The target is the iron-sulfur cluster assembly protein CyaY from Myxococcota, and the binder is an antibody Fv with a heavy chain (HC) and a light chain (LC), each numbered sequentially from its first residue.

Target sequence: MERGRFAKLSSKALEHIDDWLGDLEHEDLDVDLAGDVLTLSFSDGGRFIINAHSAAGQIWMAANKDAWHFDYDEATDRWVASKNGDELMATVARTVGARLGQTITP
Starting antibody: VH: QVQLVQSGSELKKPGASVKVSCKASGYTSILAIMNWVRQAPGQGLEWMGWIDVDEGEPTYAQGFTGRFVFSLDTSVSTAYLQISSLKAEDTAVYYCAREDIGIIYPSGDDPYSIVWGQGTTVTVSS VL: DIQMTQSPSTLSASVGDRVTITCRASQSVLSELAWYQQKPGKAPKLLIYKASNLQSGVPSRFSGSGSGTEFTLTISSLQPDDFATYYCQQLVSKYYTFGQGTKLEIK

Predicted starting complex, target first:
């Protein structure tokens, strides 16, 4: 993927997640987007990281003990992890929801 | 603190092989890249490529797609650079550099870091 | 590949001087640029990441600026410990590249 197109698509995805999780206004979750790094901070001191890695052309995510490397799928307009097929938005919903003890949807 | 400790200096003849090790410790991030960088005597830094620490996928710079192999042994937190069919022009210091992208507990004011190993001198002479 | 060109290649300066080193990229690297310091016989040390962020533990006399294709490393008041070689590196593309280096020498 061309570098400028990756930057545009990945920025859109991170901004969307930032808006979505910020709108929850959950007392145990702080969401901070700084440049290409989205940090999810939980009240127990834990953090999840989601960032746009331009050299790899991927969105990278770390949550708990797991990591994902998401590629953009042109056909479906989604970000999909090559290692297991996990989709970015569903993965964020699942991992954050599990951490907060509630179901959240994109 | 992230630390990288490389294997000791090597003296080799042309045509031999060498395997440089780089053991990582003190990291808490699972999102990392191990870079390999060459510095010939009196020369600048030359990026050789990287290997994804989680998935083990290497990327090689142009000019390093043949005799140079990056690998990992995650059981001992060690990355390797193997150079086959050594030439005199391979004489250099070889560095590993770990690029961490994740959060490091309980530390660290920097969400991003690059830490270097001490270097391994490989000398190829007849 | 993205070519990184540093200027000057060698710089002579005195303690207390303000020093500026420039790095130019052949195409935009956005802000994905690092600055390193290297002393003889030692590994490079990260000074600045993402163009302008000072690494923890690096003296505040070091600063970085720029975006796109032109970047500057500034040392506001040169100290004896600052005589070294400095490198820029782009980290935006699949293939990272270093500048050729700037040797900072005592005048």
């Amino acid at each position: 993927m061309e570098r400028g197109r990756f930057a545009k698509l990945s920025s859109k995805a991170l901004e969307h997640i930032d808006d979505w999780l910020g709108d929850l206004e959950h007392e145990d979750l702080d969401v901070d987007l700084a440049g290409d790094v989205l940090t999810l901070s939980f009240s127990d001191g834990g953090r999840f990281i989601i960032n746009a890695h331009s050299a790899a052309g991927q969105i990278w995510m770390a949550a708990n003990k797991d990591a994902w490397h998401f590629d953009y799928d042109e056909a479906t307009d989604r970000w999909v992890a090559s290692k297991n097929g996990d989709e970015l938005m569903a993965t964020v919903a699942r991992t954050v929801g599990a951490r907060l003890g509630q179901t959240i949807t994109p | 603190q992230v630390q990288l400790v490389q294997s000791g200096s090597e003296l080799k003849k042309p045509g031999a092989s060498v395997k440089v090790s780089c053991k990582a410790s003190g990291y808490t991030s699972i999102l990392a890249i191990m870079n390999w960088v060459r510095q010939a005597p009196g020369q600048g830094l030359e990026w050789m490529g990287w290997i994804d620490v989680d998935e083990g996928e290497p990327t090689y710079a142009q000019g390093f797609t043949g005799r140079f192999v990056f690998s990992l042994d995650t059981s001992v937190s060690t990355a390797y650079l193997q150079i086959s069919s050594l030439k005199a022009e391979d004489t250099a210091v070889y560095y590993c550099a770990r690029e961490d992208i994740g959060i490091i507990y309980p530390s660290g004011d920097d969400p991003y870091s690059i830490v270097w190993g001490q270097g391994t001198t490989v000398t190829v002479s007849s | 590949d993205i070519q990184m060109t540093q200027s000057p290649s060698t710089l002579s300066a005195s303690v207390g001087d303000r020093v500026t080193i420039t790095c130019r990229a052949s195409q935009s690297v956005l802000s994905e640029l690092a600055w390193y310091q290297q002393k003889p016989g030692k590994a490079p040390k990260l000074l600045i990441y993402k163009a302008s962020n000072l690494q923890s533990g690096v003296p505040s006399r070091f600063s970085g600026s720029g975006s796109g294709t032109e970047f500057t490393l500034t040392i506001s008041s040169l100290q004896p410990d600052d005589f070294a070689t400095y490198y820029c590196q782009q980290l935006v593309s699949k293939y990272y590249t270093f500048g050729q280096g700037t040797k900072l020498e005592i005048k």

Every structure and binding effect described here was computed rather than measured; plausible as they may be, they are predictions only.

## LC Glu32 to Arg

For the LC Glu32 to Arg mutant, the predicted binding affinity declined, so the starting design remained the running best. Glu32 sat in CDR-L1, with its negative charge close to target Asp36, also negative. Arginine should have eased that repulsion, yet the mutant's complex could not be modelled reliably, and no new contact could be read. The contacts do not explain this loss. They do warn that correcting an apparent charge clash is not a sure route to a better design.

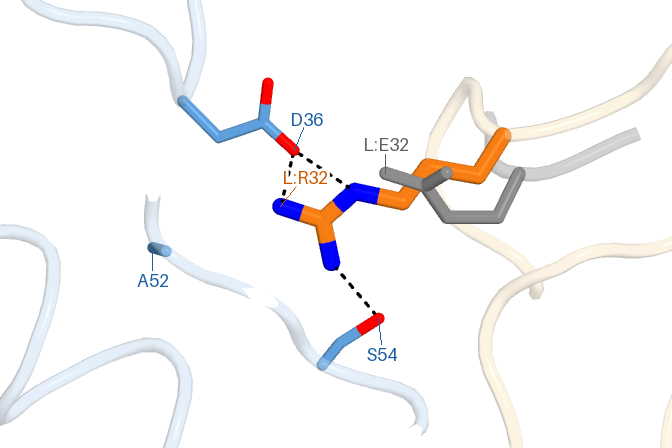
LC Glu32 to Arg, with the old side chain in gray, the new one in orange and target residues Asp36, Ala52 and Ser54 in blue. Each close-up shows one of several predicted models, with close polar atoms joined by dashes; some don't hold up in repeat predictions, and the text doesn't count them.

## HC Asp54 to His and HC Ile103 to Asn

As a result of HC Asp54 to His together with HC Ile103 to Asn, a large gain in affinity toward the target was predicted, and this mutant became the running best. In CDR-H2, Asp54 had packed against target His69; His54 packed against target Ala67 instead. In CDR-H3, residue 103 made only slight contact with target Arg47, both as isoleucine and as asparagine. Elsewhere, HC Leu31 gained packing on target Ile49, LC Glu32 packed on target Ser54, and the backbone of LC Val92 exchanged a hydrogen bond with target Ala55 for one to target Ser54. One likely contributor was the histidine ring, which suits a small nonpolar neighbor such as Ala67 better than a charged aspartate does. The two replacements came together, so neither can claim the gain.

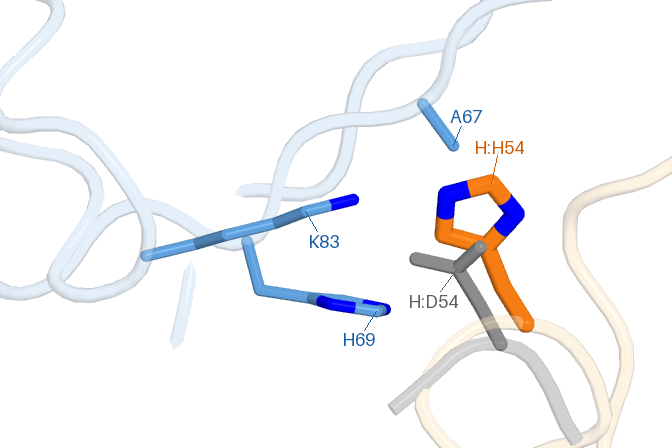
HC Asp54 to His, shown with target residues Ala67, His69 and Lys83.

## HC Ile30 to Ala, HC Asn103 to Ile and LC Val92 to Gly

In our computational screen, the combination of HC Ile30 to Ala, HC Asn103 to Ile and LC Val92 to Gly was predicted to weaken binding, and the running best was kept. Ile30, in CDR-H1, had packed against target Ala62, Asp66 and Ala67; Ala30 made only a light contact with Ala62. Ile103 restored the starting residue but found no steady partner. In CDR-L3, Val92 had packed on target Arg3 and used its backbone to hydrogen-bond Arg3 and Ser54; Gly92 kept only loose contacts there. New contacts appeared, including HC Trp50 packing on target Ala55, but they did not make up the difference. The loss of side-chain bulk at HC 30 and LC 92 probably mattered, though the trial cannot say which position cost more.

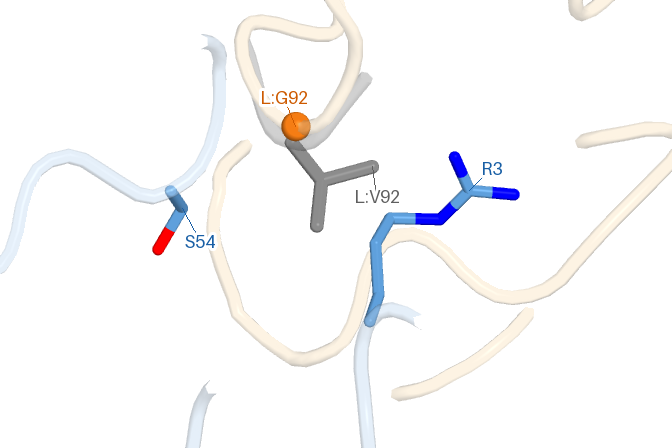
LC Val92 to Gly, shown with target residues Arg3 and Ser54.

## HC Gly102 to Glu and HC Asn103 to Phe

The outcome of HC Gly102 to Glu with HC Asn103 to Phe was a large predicted loss of binding to the target, and the mutant was not carried forward. Both residues lie in CDR-H3. In the running best, Gly102 lightly touched target Ile49 and Asn103 lightly touched target Arg47. With both replaced, the model gave no dependable placement, so there were no new contacts to compare. A plausible reason is size: both new side chains are much bulkier than the ones they replaced, in a loop lying close to the target.

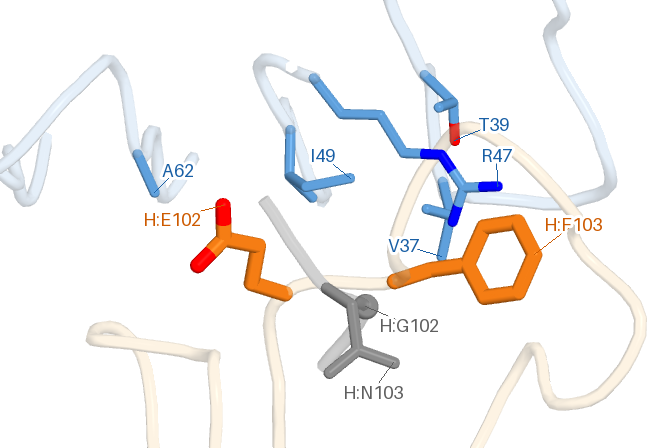
HC Gly102 to Glu and HC Asn103 to Phe, laid onto the earlier design's pose, with target residues Val37, Thr39, Arg47, Ile49 and Ala62.

## HC Leu31 to Pro, LC Val92 to His and LC Ser93 to Asn

In the mutant carrying HC Leu31 to Pro, LC Val92 to His and LC Ser93 to Asn, the predicted interaction with the target was greatly weakened, leaving the running best unchanged. Leu31, in CDR-H1, had packed on target Ile49, Trp60, Met61 and Ala62, a largely nonpolar surface. In CDR-L3, Val92 held target Arg3 and Ser54, while Ser93 lightly touched Arg3 and Ala55. No trustworthy arrangement of the mutant emerged. Proline has a smaller side chain than leucine and may have covered that nonpolar surface less well, but the two LC replacements could equally have contributed.

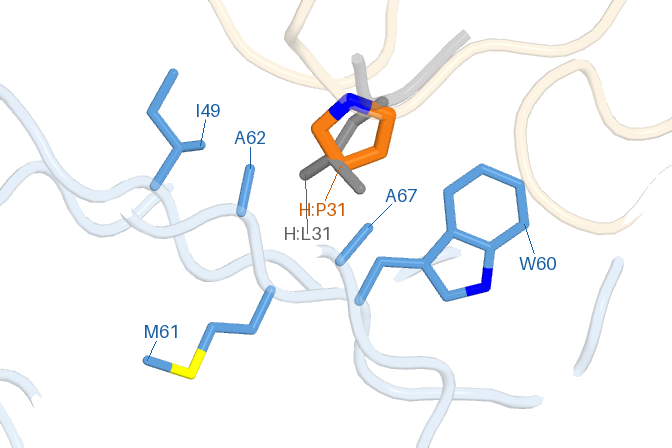
HC Leu31 to Pro, shown with target residues Ile49, Trp60, Met61, Ala62 and Ala67.

## LC Leu91 to Tyr

Quick pass on LC Leu91 to Tyr: it seemed to hurt predicted binding badly, and the running best stood. Leu91, in CDR-L3, made only a slight contact with target Ala55, and the mutant could not be placed with confidence. This replacement was tried alone, so the loss belongs to it. The sparse contacts do not show why; tyrosine's larger, more polar side chain may simply not have fitted there.

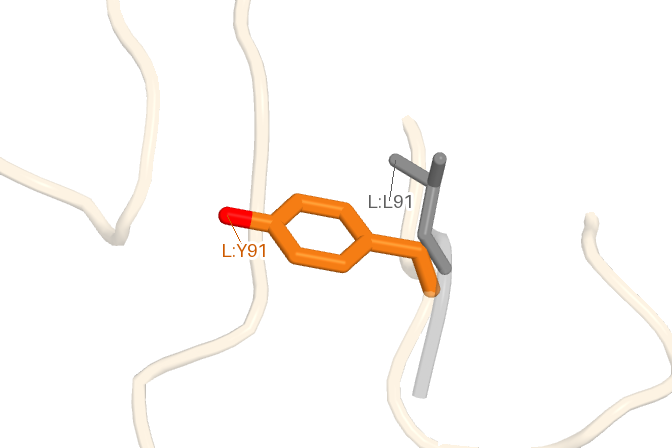
LC Leu91 to Tyr, at a position with no target residue close enough to be drawn.

## LC Leu30 to Phe

For the LC Leu30 to Phe mutant, the predicted binding affinity declined sharply, and the running best was retained. Leu30, in CDR-L1, lightly touched target Arg3 and Ala7. Phe30 packed on Arg3 and Gly4, which looks like a local improvement, and the LC Val92 backbone regained its hydrogen bond with the backbone of target Ala55. However, HC Ile33 lost its packing on target His53, and LC Glu32 lost its packing on target Ser54. The bulkier ring may have gained its own contacts at the expense of others. More contact at the mutated residue did not mean a better interface.

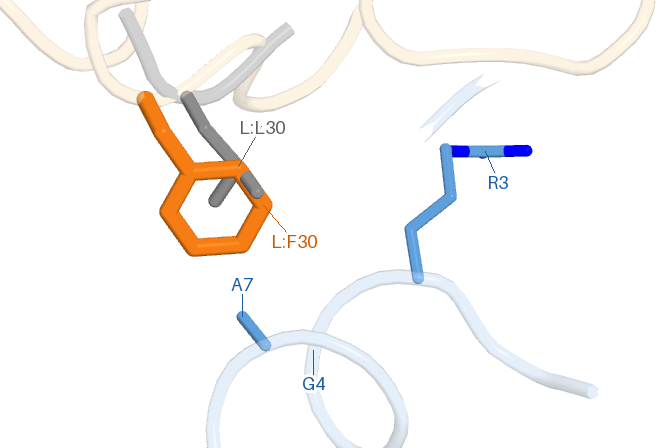
LC Leu30 to Phe, shown with target residues Arg3, Gly4 and Ala7.

## HC Asn103 to Lys and LC Ser93 to Gly

As a result of HC Asn103 to Lys together with LC Ser93 to Gly, much of the predicted affinity toward the target was lost, and the mutant was set aside. Asn103 sat near target Arg47, while Ser93 lightly touched target Arg3 and Ala55. The mutant gave no reliable pose. Lysine would have brought a positive charge toward the positively charged Arg47, a likely source of repulsion, although the glycine replacement may have shared in the damage.

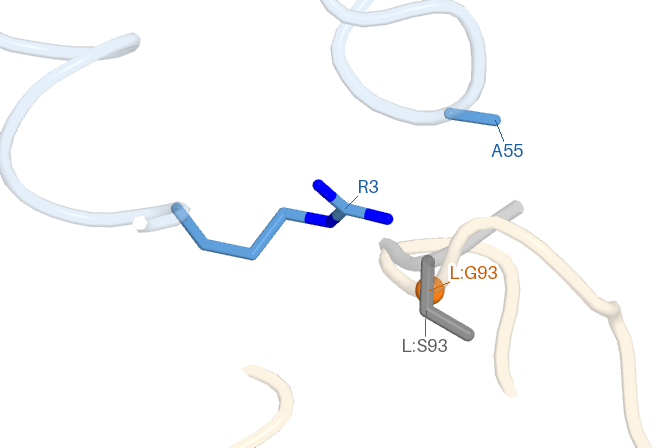
LC Ser93 to Gly, shown with target residues Arg3 and Ala55.

## HC Glu55 to His and LC Glu32 to Leu

In our computational screen, HC Glu55 to His with LC Glu32 to Leu was predicted to weaken binding severely, so the running best carried on. Glu55, in CDR-H2, had hydrogen-bonded to target His69 and packed against it. Glu32 lay near target Asp36 and packed on target Ser54. The mutant's interface was too uncertain to read. Replacing Glu55 removed an acidic partner for His69, which may have hurt. Leu32 removed the like charge near Asp36, but any benefit was not enough to rescue the pair.

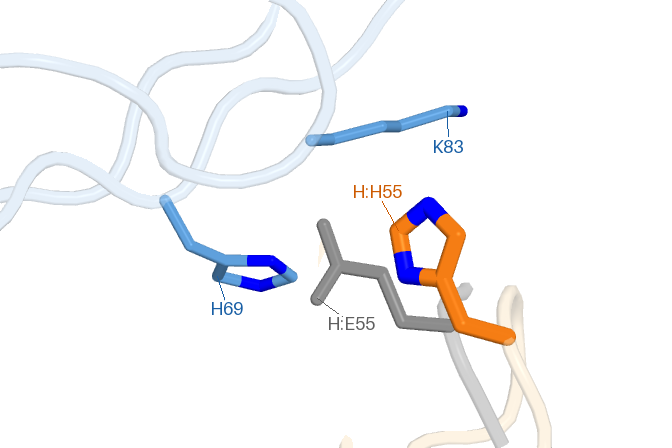
HC Glu55 to His, laid onto the earlier design's pose, with target residues His69 and Lys83.

## HC Leu31 to Arg, HC Ile33 to Lys and HC Gly108 to Asp

The outcome of HC Leu31 to Arg, HC Ile33 to Lys and HC Gly108 to Asp was a large predicted loss of binding to the target, and the running best was unchanged. Leu31 had packed on target Ile49, Trp60, Met61 and Ala62, and Ile33 on target His53 and Trp60. Gly108, in CDR-H3, had no steady target contact. No settled interface was modelled for the mutant. Putting two positive charges where nonpolar side chains had met a mostly nonpolar surface probably cost binding, although the separate effects remain unknown.

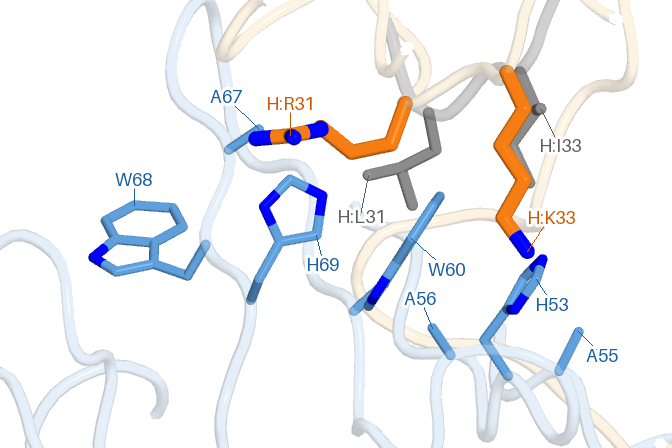
HC Leu31 to Arg and HC Ile33 to Lys, laid onto the earlier design's pose, with target residues His53, Ala55, Ala56, Trp60, Ala67, Trp68 and His69.

## HC Ile101 to Tyr

In the HC Ile101 to Tyr mutant, the predicted interaction with the target was weakened, and the replacement was not kept. Ile101, in CDR-H3, had packed on target Val37, Asn51 and Trp60. Tyr101 packed on His53 and Trp60 and added a hydrogen bond to His53, but gave up Val37 and Asn51. The LC Val92 backbone also lost its hydrogen bonds to target Arg3 and Ser54, while gaining one with the backbone of Ala55. The compact, nonpolar isoleucine probably suited the Val37 side of this site better than the larger, more polar tyrosine.

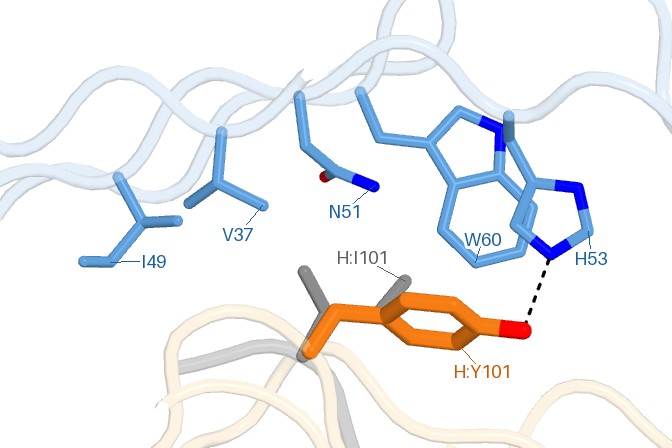
HC Ile101 to Tyr, shown with target residues Val37, Ile49, Asn51, His53 and Trp60.

## HC Leu31 to Trp and LC Val92 to Ser

Quick pass on HC Leu31 to Trp with LC Val92 to Ser: the pair seemed to hurt predicted binding badly, so the running best stayed in place. Trp31 packed on target Trp60, Ala67 and His69, but lost Ile49, Met61 and Ala62. Ser92 hydrogen-bonded to target Arg3, and its backbone bonded to Ser54 and to the backbone of Ala55, but it no longer packed on Arg3. The larger tryptophan may have been a poor fit for the surface leucine had covered. The added hydrogen bonds did not compensate, and the effects of the two replacements cannot be separated.

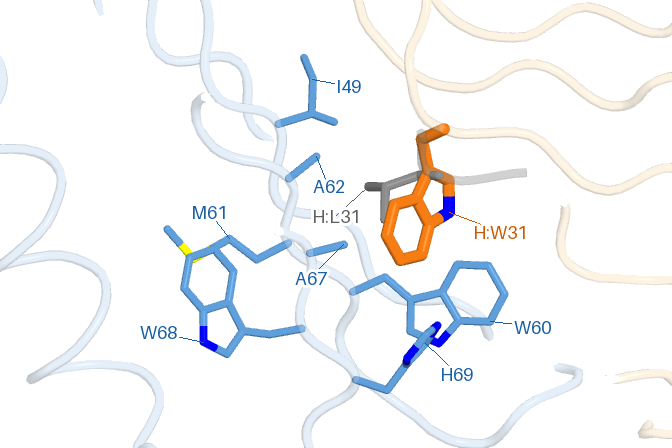
HC Leu31 to Trp, shown with target residues Ile49, Trp60, Met61, Ala62, Ala67, Trp68 and His69.

## HC Ile104 to Thr

For the HC Ile104 to Thr mutant, the predicted binding affinity improved, and it became the running best. Ile104, in CDR-H3, had packed on target Arg47. Thr104 made only light contacts with Gly45, Arg47 and Ile49, while the backbone of neighboring HC Tyr105 gained a hydrogen bond to Arg47. A smaller, more polar side chain may be better suited to the surroundings of a charged arginine. Because this was a single replacement, the predicted gain can be assigned to it.

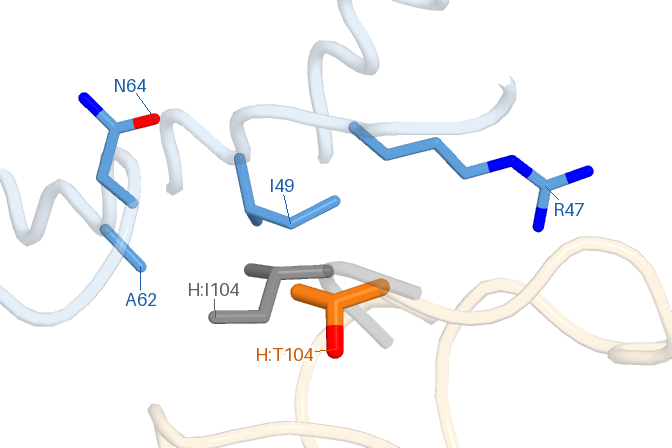
HC Ile104 to Thr, shown with target residues Arg47, Ile49, Ala62 and Asn64.

## HC Ile33 to Val, HC Pro111 to Leu and LC Lys94 to Val

As a result of HC Ile33 to Val, HC Pro111 to Leu and LC Lys94 to Val, affinity toward the target was predicted to be gained, and the mutant became the running best. Val33 kept the packing on target Trp60 but lost His53. Leu111, in CDR-H3, packed on target Val37, as Pro111 had. In CDR-L3, Val94 kept the backbone-to-backbone hydrogen bond with target Ala55 and added side-chain packing on it. HC Glu55 lost its contacts with target His69, while HC His54 gained packing on Asp66 and LC Ser93 on Arg3. Exchanging a charged lysine for a nonpolar valine beside Ala55 is a sensible partial explanation, but the gain belongs to the trio.

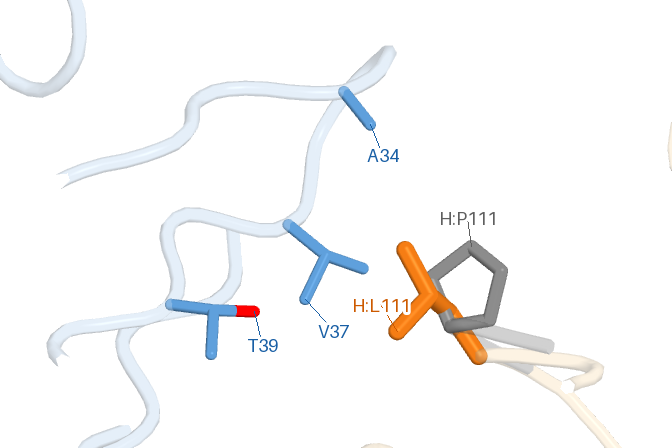
HC Pro111 to Leu, shown with target residues Ala34, Val37 and Thr39.

## HC Ile30 to Leu, HC Tyr105 to Asp and LC Glu32 to Asp

In our computational screen, HC Ile30 to Leu, HC Tyr105 to Asp and LC Glu32 to Asp were together predicted to weaken binding strongly, and the running best was preserved. Ile30 now packed on target Lys65 and Asp66, Tyr105 had no steady target contact, and Glu32 packed on Ser54 while still close to Asp36. The mutant could not be positioned reliably. Two of these replacements were conservative in character, and the earlier contacts do not reveal which of the three did the harm.

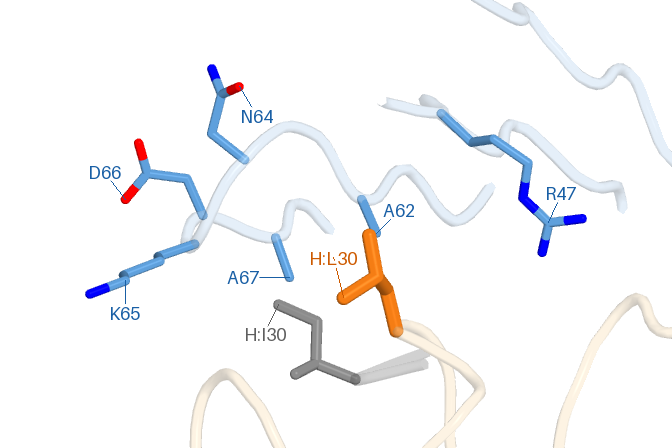
HC Ile30 to Leu, shown with target residues Arg47, Ala62, Asn64, Lys65, Asp66 and Ala67.

## HC Thr28 to Leu and LC Leu30 to Asp

The outcome of HC Thr28 to Leu with LC Leu30 to Asp was a large predicted loss of binding to the target, and the running best was not replaced. Residue 28, in CDR-H1, had no steady target contact before or after. Leu30 had packed on target Arg3; Asp30 formed a salt bridge with it instead. Meanwhile, HC Glu55 lost its salt bridge with target Lys83, HC His54 its packing on Asp66, and HC Leu111 its packing on Val37. The new charge pairing evidently did not offset the other changes, perhaps because leucine's nonpolar packing was also lost.

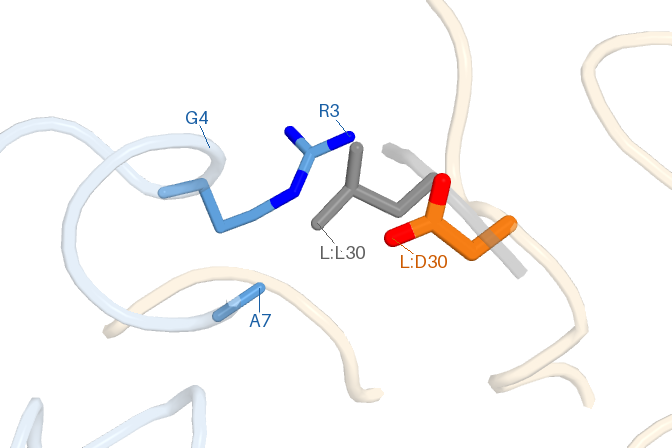
LC Leu30 to Asp, shown with target residues Arg3, Gly4 and Ala7.

## The overall best

The mutant with HC Ile33 to Val, HC Pro111 to Leu and LC Lys94 to Val was the overall best. It also carried HC Asp54 to His, HC Ile103 to Asn and HC Ile104 to Thr, and its predicted binding was far better than that of the starting design.

Final antibody: VH: QVQLVQSGSELKKPGASVKVSCKASGYTSILAVMNWVRQAPGQGLEWMGWIDVHEGEPTYAQGFTGRFVFSLDTSVSTAYLQISSLKAEDTAVYYCAREDIGNTYPSGDDLYSIVWGQGTTVTVSS VL: DIQMTQSPSTLSASVGDRVTITCRASQSVLSELAWYQQKPGKAPKLLIYKASNLQSGVPSRFSGSGSGTEFTLTISSLQPDDFATYYCQQLVSVYYTFGQGTKLEIK

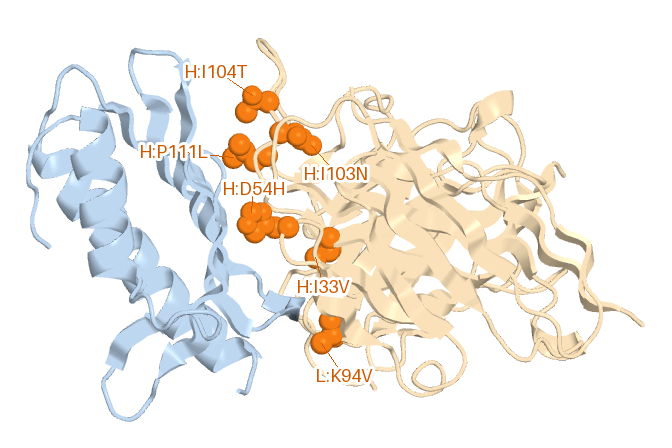
The whole final complex, with the target in pale blue, the binder in pale orange and the side chains that differ from the start as orange spheres.

## What this target wants from a binder

The predictions favor a nonpolar HC center. Leu31 covered target Ile49, Trp60, Met61 and Ala62, and proline, arginine and tryptophan there all appeared in losing mutants, though never alone. Val33 against Trp60, and Ile101 and Leu111 against Val37, continued this surface. Tyrosine at 101 was tested alone and lost. Ile30 is best left in place, with the caution that its alanine and leucine replacements were tested only in groups.

Around this center, the predictions favor polar and charged partners: HC Asp52 for target His69, Glu55 for Lys83 and Glu99 for His53. His54 packed on Asp66 and Ala67. Near Arg47, threonine at HC 104 was a gain on its own. Asparagine at HC 103 belonged to a winning pair, while isoleucine, phenylalanine and lysine there all came in losing groups.

On the LC, Leu30 and Val92 suited the area around Arg3, and Val94 and Tyr96 packed on Ala55. Lys50 paired with Asp36. Glu32 is a puzzle: it sat near like-charged Asp36, yet no replacement tried there came out ahead, and only arginine was tested alone. Leu91 is also worth keeping, since tyrosine alone was costly.

What to avoid, on these predictions, is charge on the nonpolar HC center, extra bulk at LC 30 or 91, and trading established packing for a single new hydrogen bond or salt bridge.